Engineer: A methionine on one of the target's loops lies amid the site, with hydrophobic and polar neighbours around it. The target is the phage protein Gp138 N-terminal domain-containing protein from Peptoniphilaceae, possibly just one domain of it, and the design is an 81-residue minibinder.

Target sequence: MREQANRHANNFFEDFKKNIAGETNVCKMAKVVKFYPETMKVDVMPLPSEDNSMIINVPVATVRSKDFLIYYPLEADDIVILIFADNDTDNILLGEDSIETERGHDISDCICIGGITLLNDSLEVEEKDALVMQNISNTASITIKKDGDIKIKAKNFKVEAERIDLN

Starting binder: DEILIIEIRNFPDSSDIDQLITVEIGGLAVAFYVSKGKLKPADRYNSLSPKTSKKLRKKAVKLFKKNGIFSDLEFDFDFDD

Analyst: That methionine is Met54, and the binder starts with Phe11, Leu20 and Tyr33 against it. Every structure and binding effect we discuss is computed, not measured.

Engineer: The first trial is R9E+F11I+L20F. What happens?

Analyst: It ranks far lower than the start, and no reliable pose emerges. Binder Arg9 originally forms a salt bridge with target Asp43, so glutamate could bring repulsion. The other replacements reshape the hydrophobic cover over target Met54, and any of these changes could be responsible.

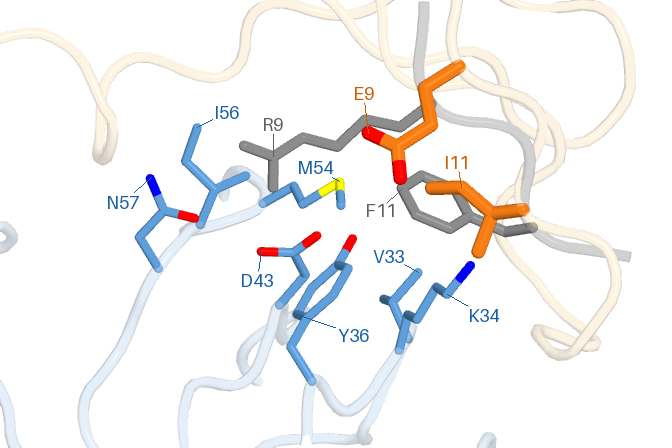
F11I and R9E laid onto the earlier pose near target Val33, Asp43 and Met54, with old side chains gray, new ones orange and target residues blue. Only one of the repeated predictions is pictured each time, with dashes for its possible hydrogen bonds; only those that persist from model to model count as bonds in the text.

Engineer: What about I17L alone, in a binder loop?

Analyst: Predicted binding is greatly reduced. Ile17 rests on target Val33 and Met45, whereas the leucine variant has no dependable placement. The side chains are isomers, so shape may matter here, perhaps isoleucine's branch next to the backbone.

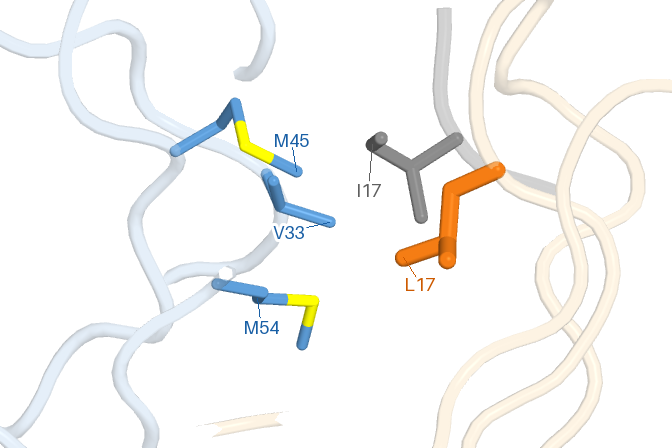
I17L beside target Val33, Met45 and Met54.

Engineer: And S14G+I17W?

Analyst: Predicted binding is about unchanged. The tryptophan keeps target Val33 and Met45 and reaches Lys31 and Met54, while glycine gives up the serine's faint contacts. The pose shifts, and binder Tyr45 gains backbone pairing with target Ile56. However, binder Ser15 loses its hydrogen bonds to target Asp77, and binder Asp16 its salt bridge to Lys31. Gains and losses may cancel.

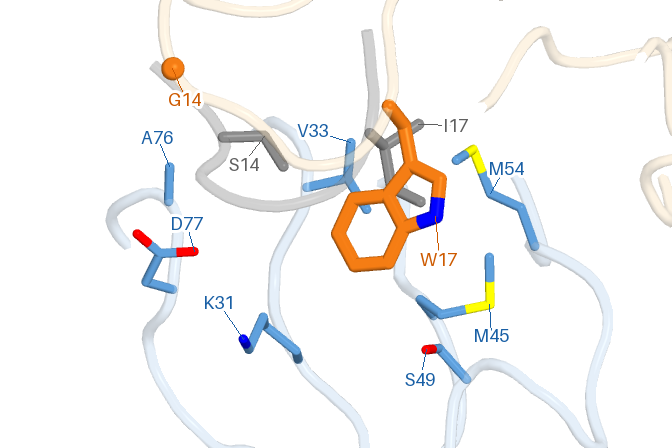
I17W and S14G near target Lys31, Val33, Met45 and Asp77.

Engineer: How does I17V+D43Y fare?

Analyst: It ranks higher and becomes the current lead. Binder Val17 keeps target Val33 and trades Met45 for Met54. Binder Tyr43 retains the aspartate's contact with target Ile107 and backbone pairing with Met54, then adds packing on Ser53 and backbone pairing with Ile56. An uncharged ring plausibly suits this stretch, though the credit belongs to the pair.

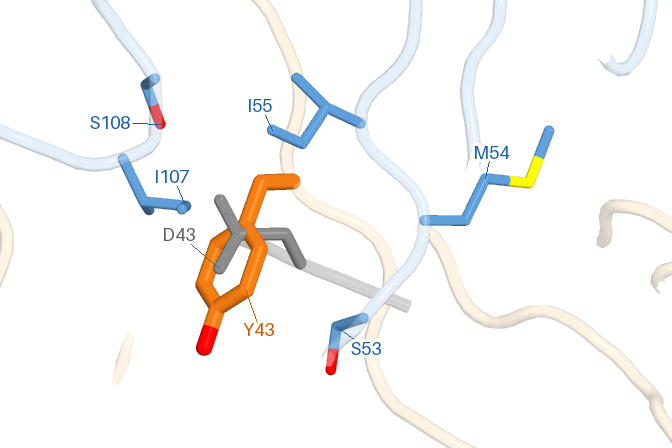
D43Y beside target Ser53, Met54 and Ile107.

Engineer: What does K40R do, on the binder's fourth strand?

Analyst: The ranking hardly moves, so the replacement is not kept. Lysine has no lasting target contact, while arginine donates a hydrogen bond to the backbone of target Ser49. That bond alone seems worth little.

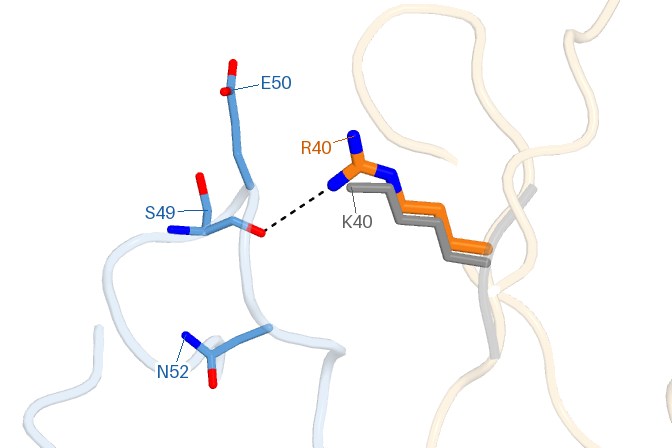
K40R near target Ser49, Glu50 and Asn52.

Engineer: And in combination, as D16L+A31H+K40R?

Analyst: Predicted affinity increases, and all three carry forward. Binder Asp16 forms a salt bridge with target Lys31 but sits near the like-charged Asp77. Leucine removes both interactions and lies against Lys31, Met45 and Ser49. On the binder's third strand, His31 reaches target Ile56, where alanine has no stable contact. Binder Arg40 again bonds to Ser49. Since K40R alone is neutral, the added packing or relieved repulsion is the likelier cause.

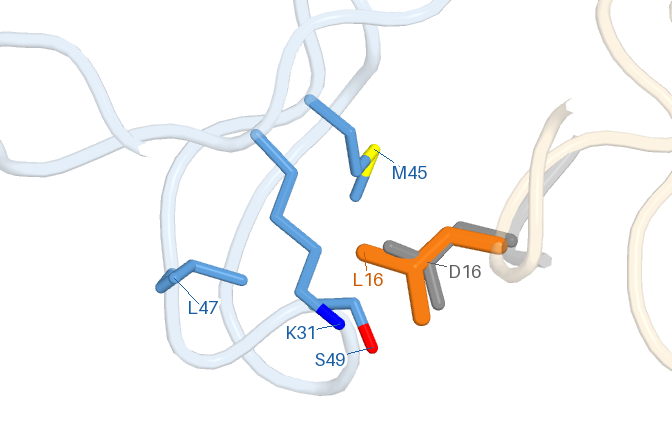
D16L among target Lys31, Met45, Leu47 and Ser49.

Engineer: What comes of D13A+V17M?

Analyst: The predicted effect is strongly negative, with no trustworthy pose. In the current lead, binder Asp13 only grazes the target, while Val17 nestles against target Val33, Met45 and Met54. Methionine, like leucine, lacks a branch next to the backbone, but losing the aspartate could also unsettle the loop.

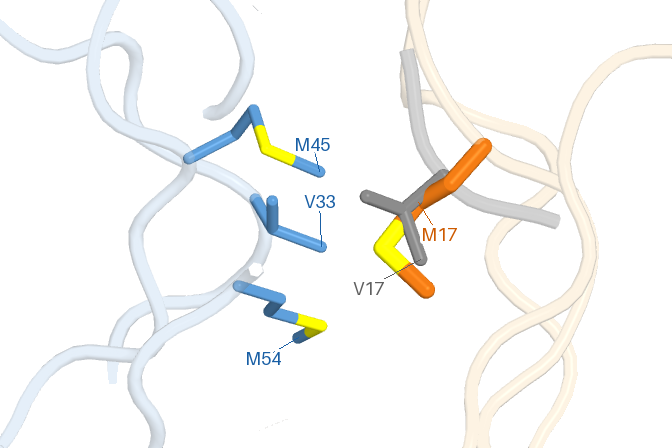
V17M beside target Val33, Met45 and Met54.

Engineer: How about F11Y, in the same loop?

Analyst: It ranks level with the current lead, which stays. The ring still covers target Val33, Lys34 and Met54, and the tyrosine adds a hydrogen bond to target Asp43. That bond may only repay the cost of taking a hydroxyl away from water.

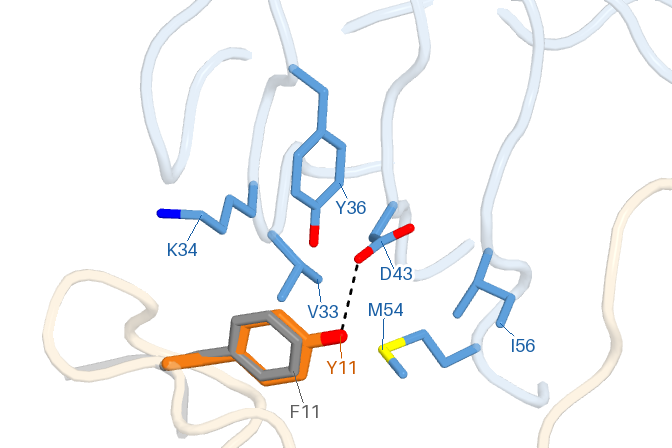
F11Y near target Val33, Lys34, Asp43 and Met54.

Engineer: What is the outcome of Y45N, in the loop after the fourth strand?

Analyst: Predicted binding is greatly improved, making this the current lead. Binder Tyr45 spreads over target Asn57, Val58, Pro59, Leu93, Asp109 and Cys110, and hydrogen-bonds to Thr89. Asparagine keeps the backbone pairing with Ile56, sits against Val58 and Ser108, and hydrogen-bonds to the backbone of Asp109 and Cys110.

Its neighbours gain too: binder Arg40 bonds to the backbone of target Glu50, binder Arg44 meets target Asn57, and binder Asn46 bonds to target Asp90. I infer that a small amide satisfies the target's backbone groups and lets the loop seat better than a bulky ring does.

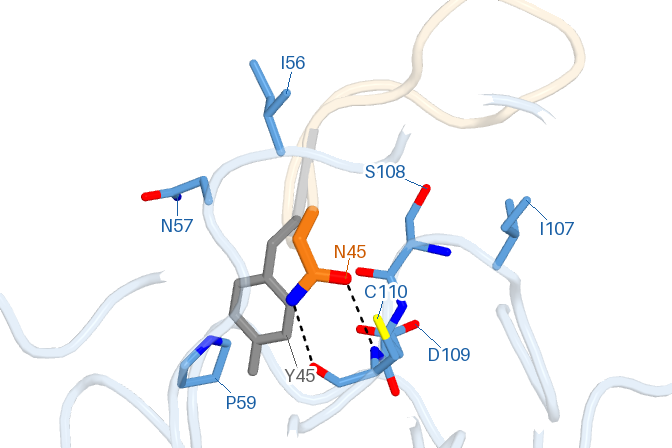
Y45N near target Ile56, Ser108, Asp109 and Cys110.

Engineer: Where does V17N+R40A+Y43H land?

Analyst: Below the current lead in the ranking. Binder Asn17 puts a polar group against target Val33 and Met45 and loses Met54. Alanine removes binder Arg40's bonds to the backbone of target Ser49, Glu50 and Asn52. Binder His43 keeps its backbone pairing but leaves target Ser53. These losses cannot be weighed separately.

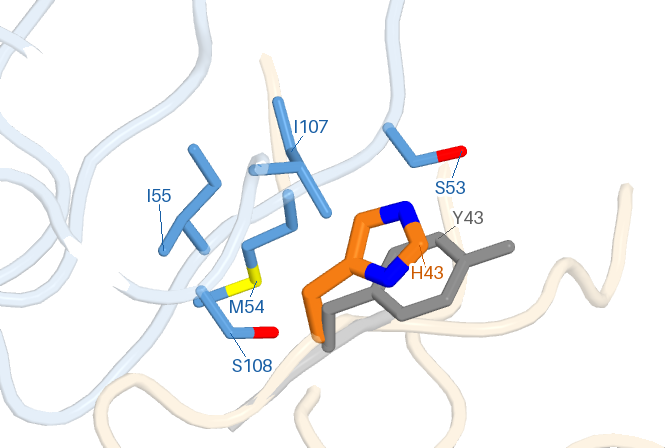
Y43H beside target Ser53, Met54 and Ile107.

Engineer: And L20M+Y43L+R44F?

Analyst: Predicted affinity decreases sharply. Binder Met20, on the second strand, keeps target Ile56 but loses Met54, as does binder Ala42. Binder Leu43 and Phe44 touch the same target residues as their predecessors. Thinner cover over Met54 may contribute, but the contacts do not explain so large a drop.

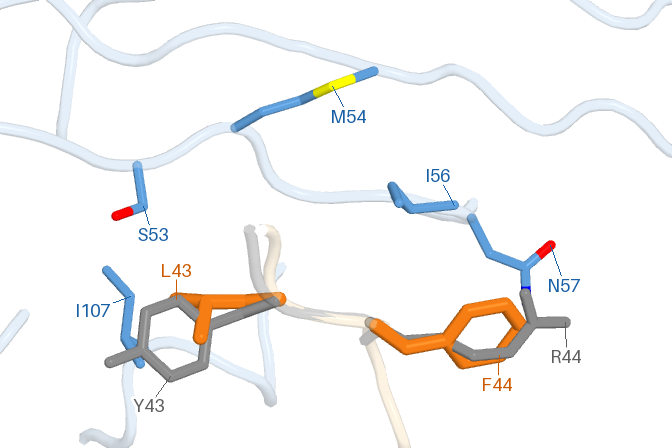
Y43L and R44F near target Ser53, Ile56, Asn57 and Ile107.

Engineer: What about R9F+R40S+R44V, which replaces three arginines?

Analyst: That ranks far worse. On the first strand, binder Phe9 leans on target Lys34, giving up the salt bridge to Asp43 and a hydrogen bond to Tyr36. Binder Ser40 makes no persistent contact, and Val44 keeps target Ile56 but loses Asn57. Binder Asn45 also loses its bond to target Asp109. The polar network probably suffers at several points together.

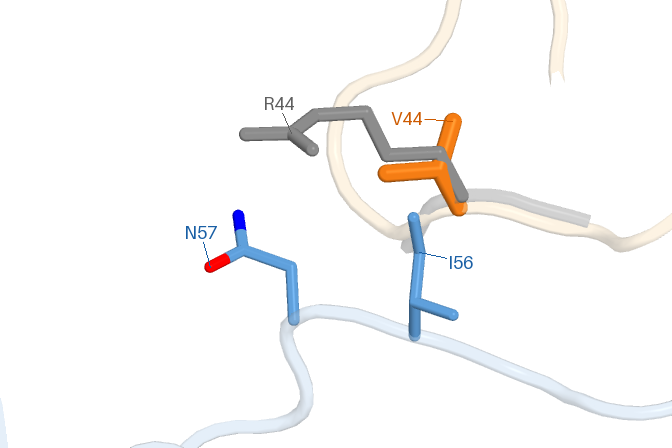
R44V beside target Ile56 and Asn57.

Engineer: What does F11A do by itself?

Analyst: Predicted binding is reduced. Alanine only brushes target Val33, where the ring covers Val33, Lys34 and Met54, and binder Val17 loses target Met45. The ring appears both to bury nonpolar surface and to support the surrounding loop.

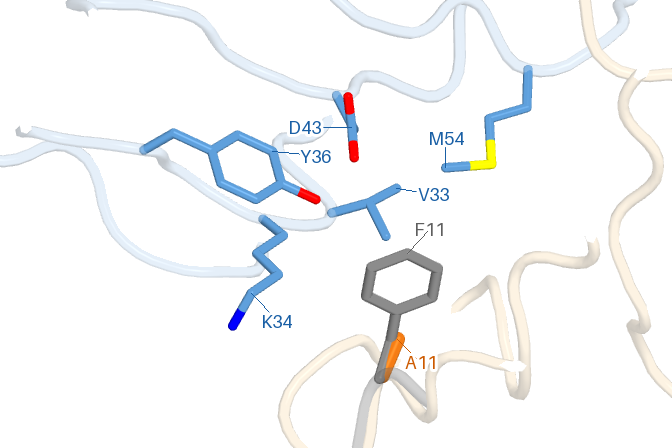
F11A near target Val33, Lys34 and Met54.

Engineer: And F11Y+Y33F?

Analyst: The predicted effect is neutral, so neither is kept. Binder Tyr11 again bonds to target Asp43. Binder Phe33, on the third strand, meets target Met45, Ser53 and Met54 just as tyrosine does, although binder Leu20 slips off Met54. The hydroxyl seems optional on both rings.

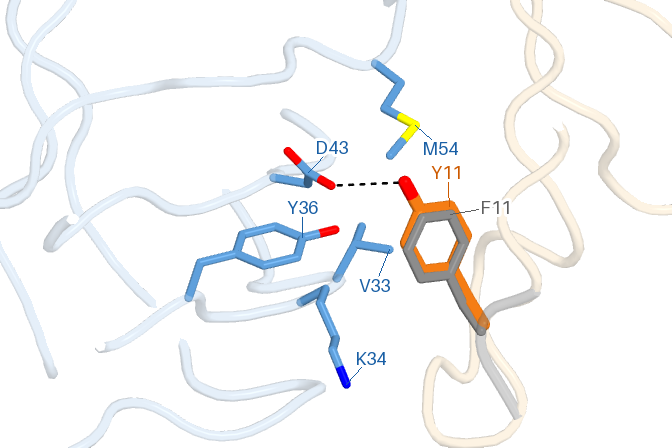
F11Y beside target Val33, Lys34, Asp43 and Met54.

Engineer: How does R9F+L16I+N46S compare?

Analyst: It ranks lower. Binder Phe9 again forfeits the bonds to target Asp43 and Tyr36, while binder Ile16 keeps leucine's partners. Binder Ser46 retains the hydrogen bond to target Thr89 and backbone pairing with Ser108, but loses asparagine's bonds to Asp90 and Asp109. Weaker polar anchoring at either position could account for the decline.

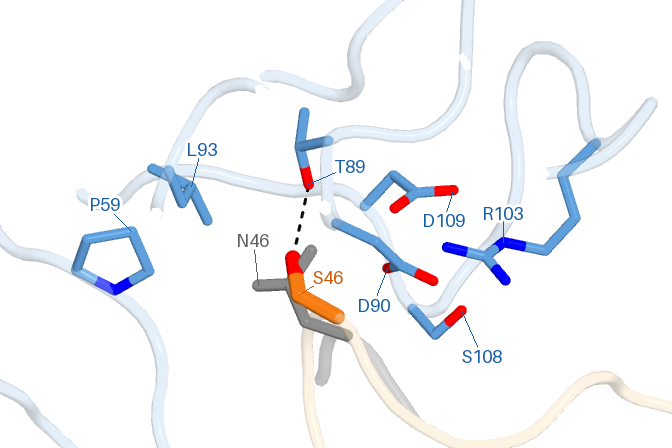
N46S near target Thr89, Asp90, Ser108 and Asp109.

Engineer: What happens with S15I+Y43H+R44A?

Analyst: Predicted affinity decreases. Binder Ile15 keeps a backbone bond to target Asp77 but cannot make serine's side-chain bonds to Lys31 and Asp77. Binder His43 again leaves target Ser53, Ala44 leaves Asn57, and Arg40 loses its bonds to Ser49 and Glu50. Lost hydrogen bonding is a plausible cause, though no single replacement can be blamed.

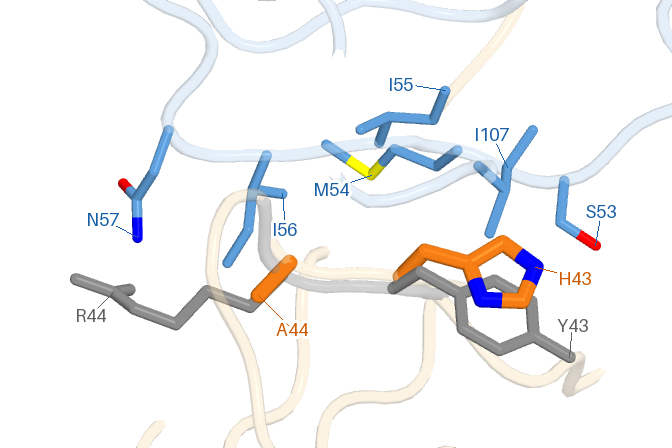
Y43H and R44A near target Ser53, Ile56, Asn57 and Ile107.

Engineer: Which design is best overall?

Analyst: The one carrying D16L+I17V+A31H+K40R+D43Y+Y45N. It ranks far better than the start, and its interface is predicted with confidence.

Final binder: DEILIIEIRNFPDSSLVDQLITVEIGGLAVHFYVSKGKLRPAYRNNSLSPKTSKKLRKKAVKLFKKNGIFSDLEFDFDFDD

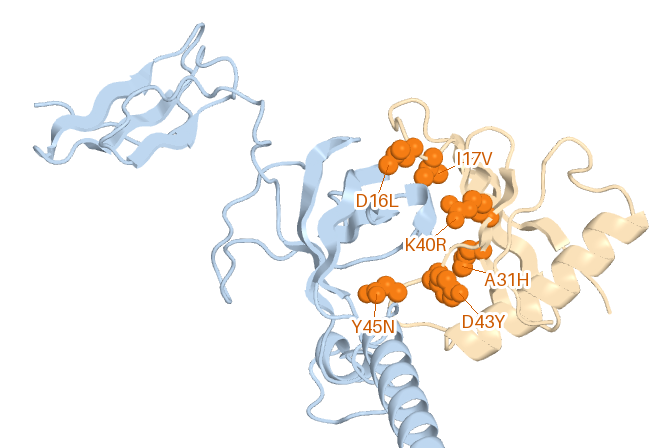
The whole final complex, with the target pale blue, the binder pale orange and side chains that differ from the start as orange spheres.

Engineer: So what does this target want from a binder?

Analyst: The predictions favor hydrophobic cover over target Val33, Met45, Met54 and Ile56. That means aromatic rings at binder positions 11 and 33, leucines at 16 and 20, and valine or isoleucine at 17, with His31 also reaching Ile56.

They also favor backbone pairing with target Met54 and Ile56 through binder Tyr43 and Asn45. The best-supported single choice is that small amide at 45, bonding to the backbone of target Asp109 and Cys110.

Around this core, the higher-ranked designs keep polar anchors: binder Arg9 for target Asp43, Ser15 for Lys31 and Asp77, Asn46 for Asp90 and Asp109, and Arg40 and Arg44 along the stretch from Ser49 to Asn57. That evidence is less certain because it comes mostly from combined replacements.

The predictions argue against alanine at binder position 11, leucine at 17, tyrosine at 45, and stripping away several polar anchors together. An extra hydrogen bond, as with F11Y or K40R alone, need not raise predicted affinity.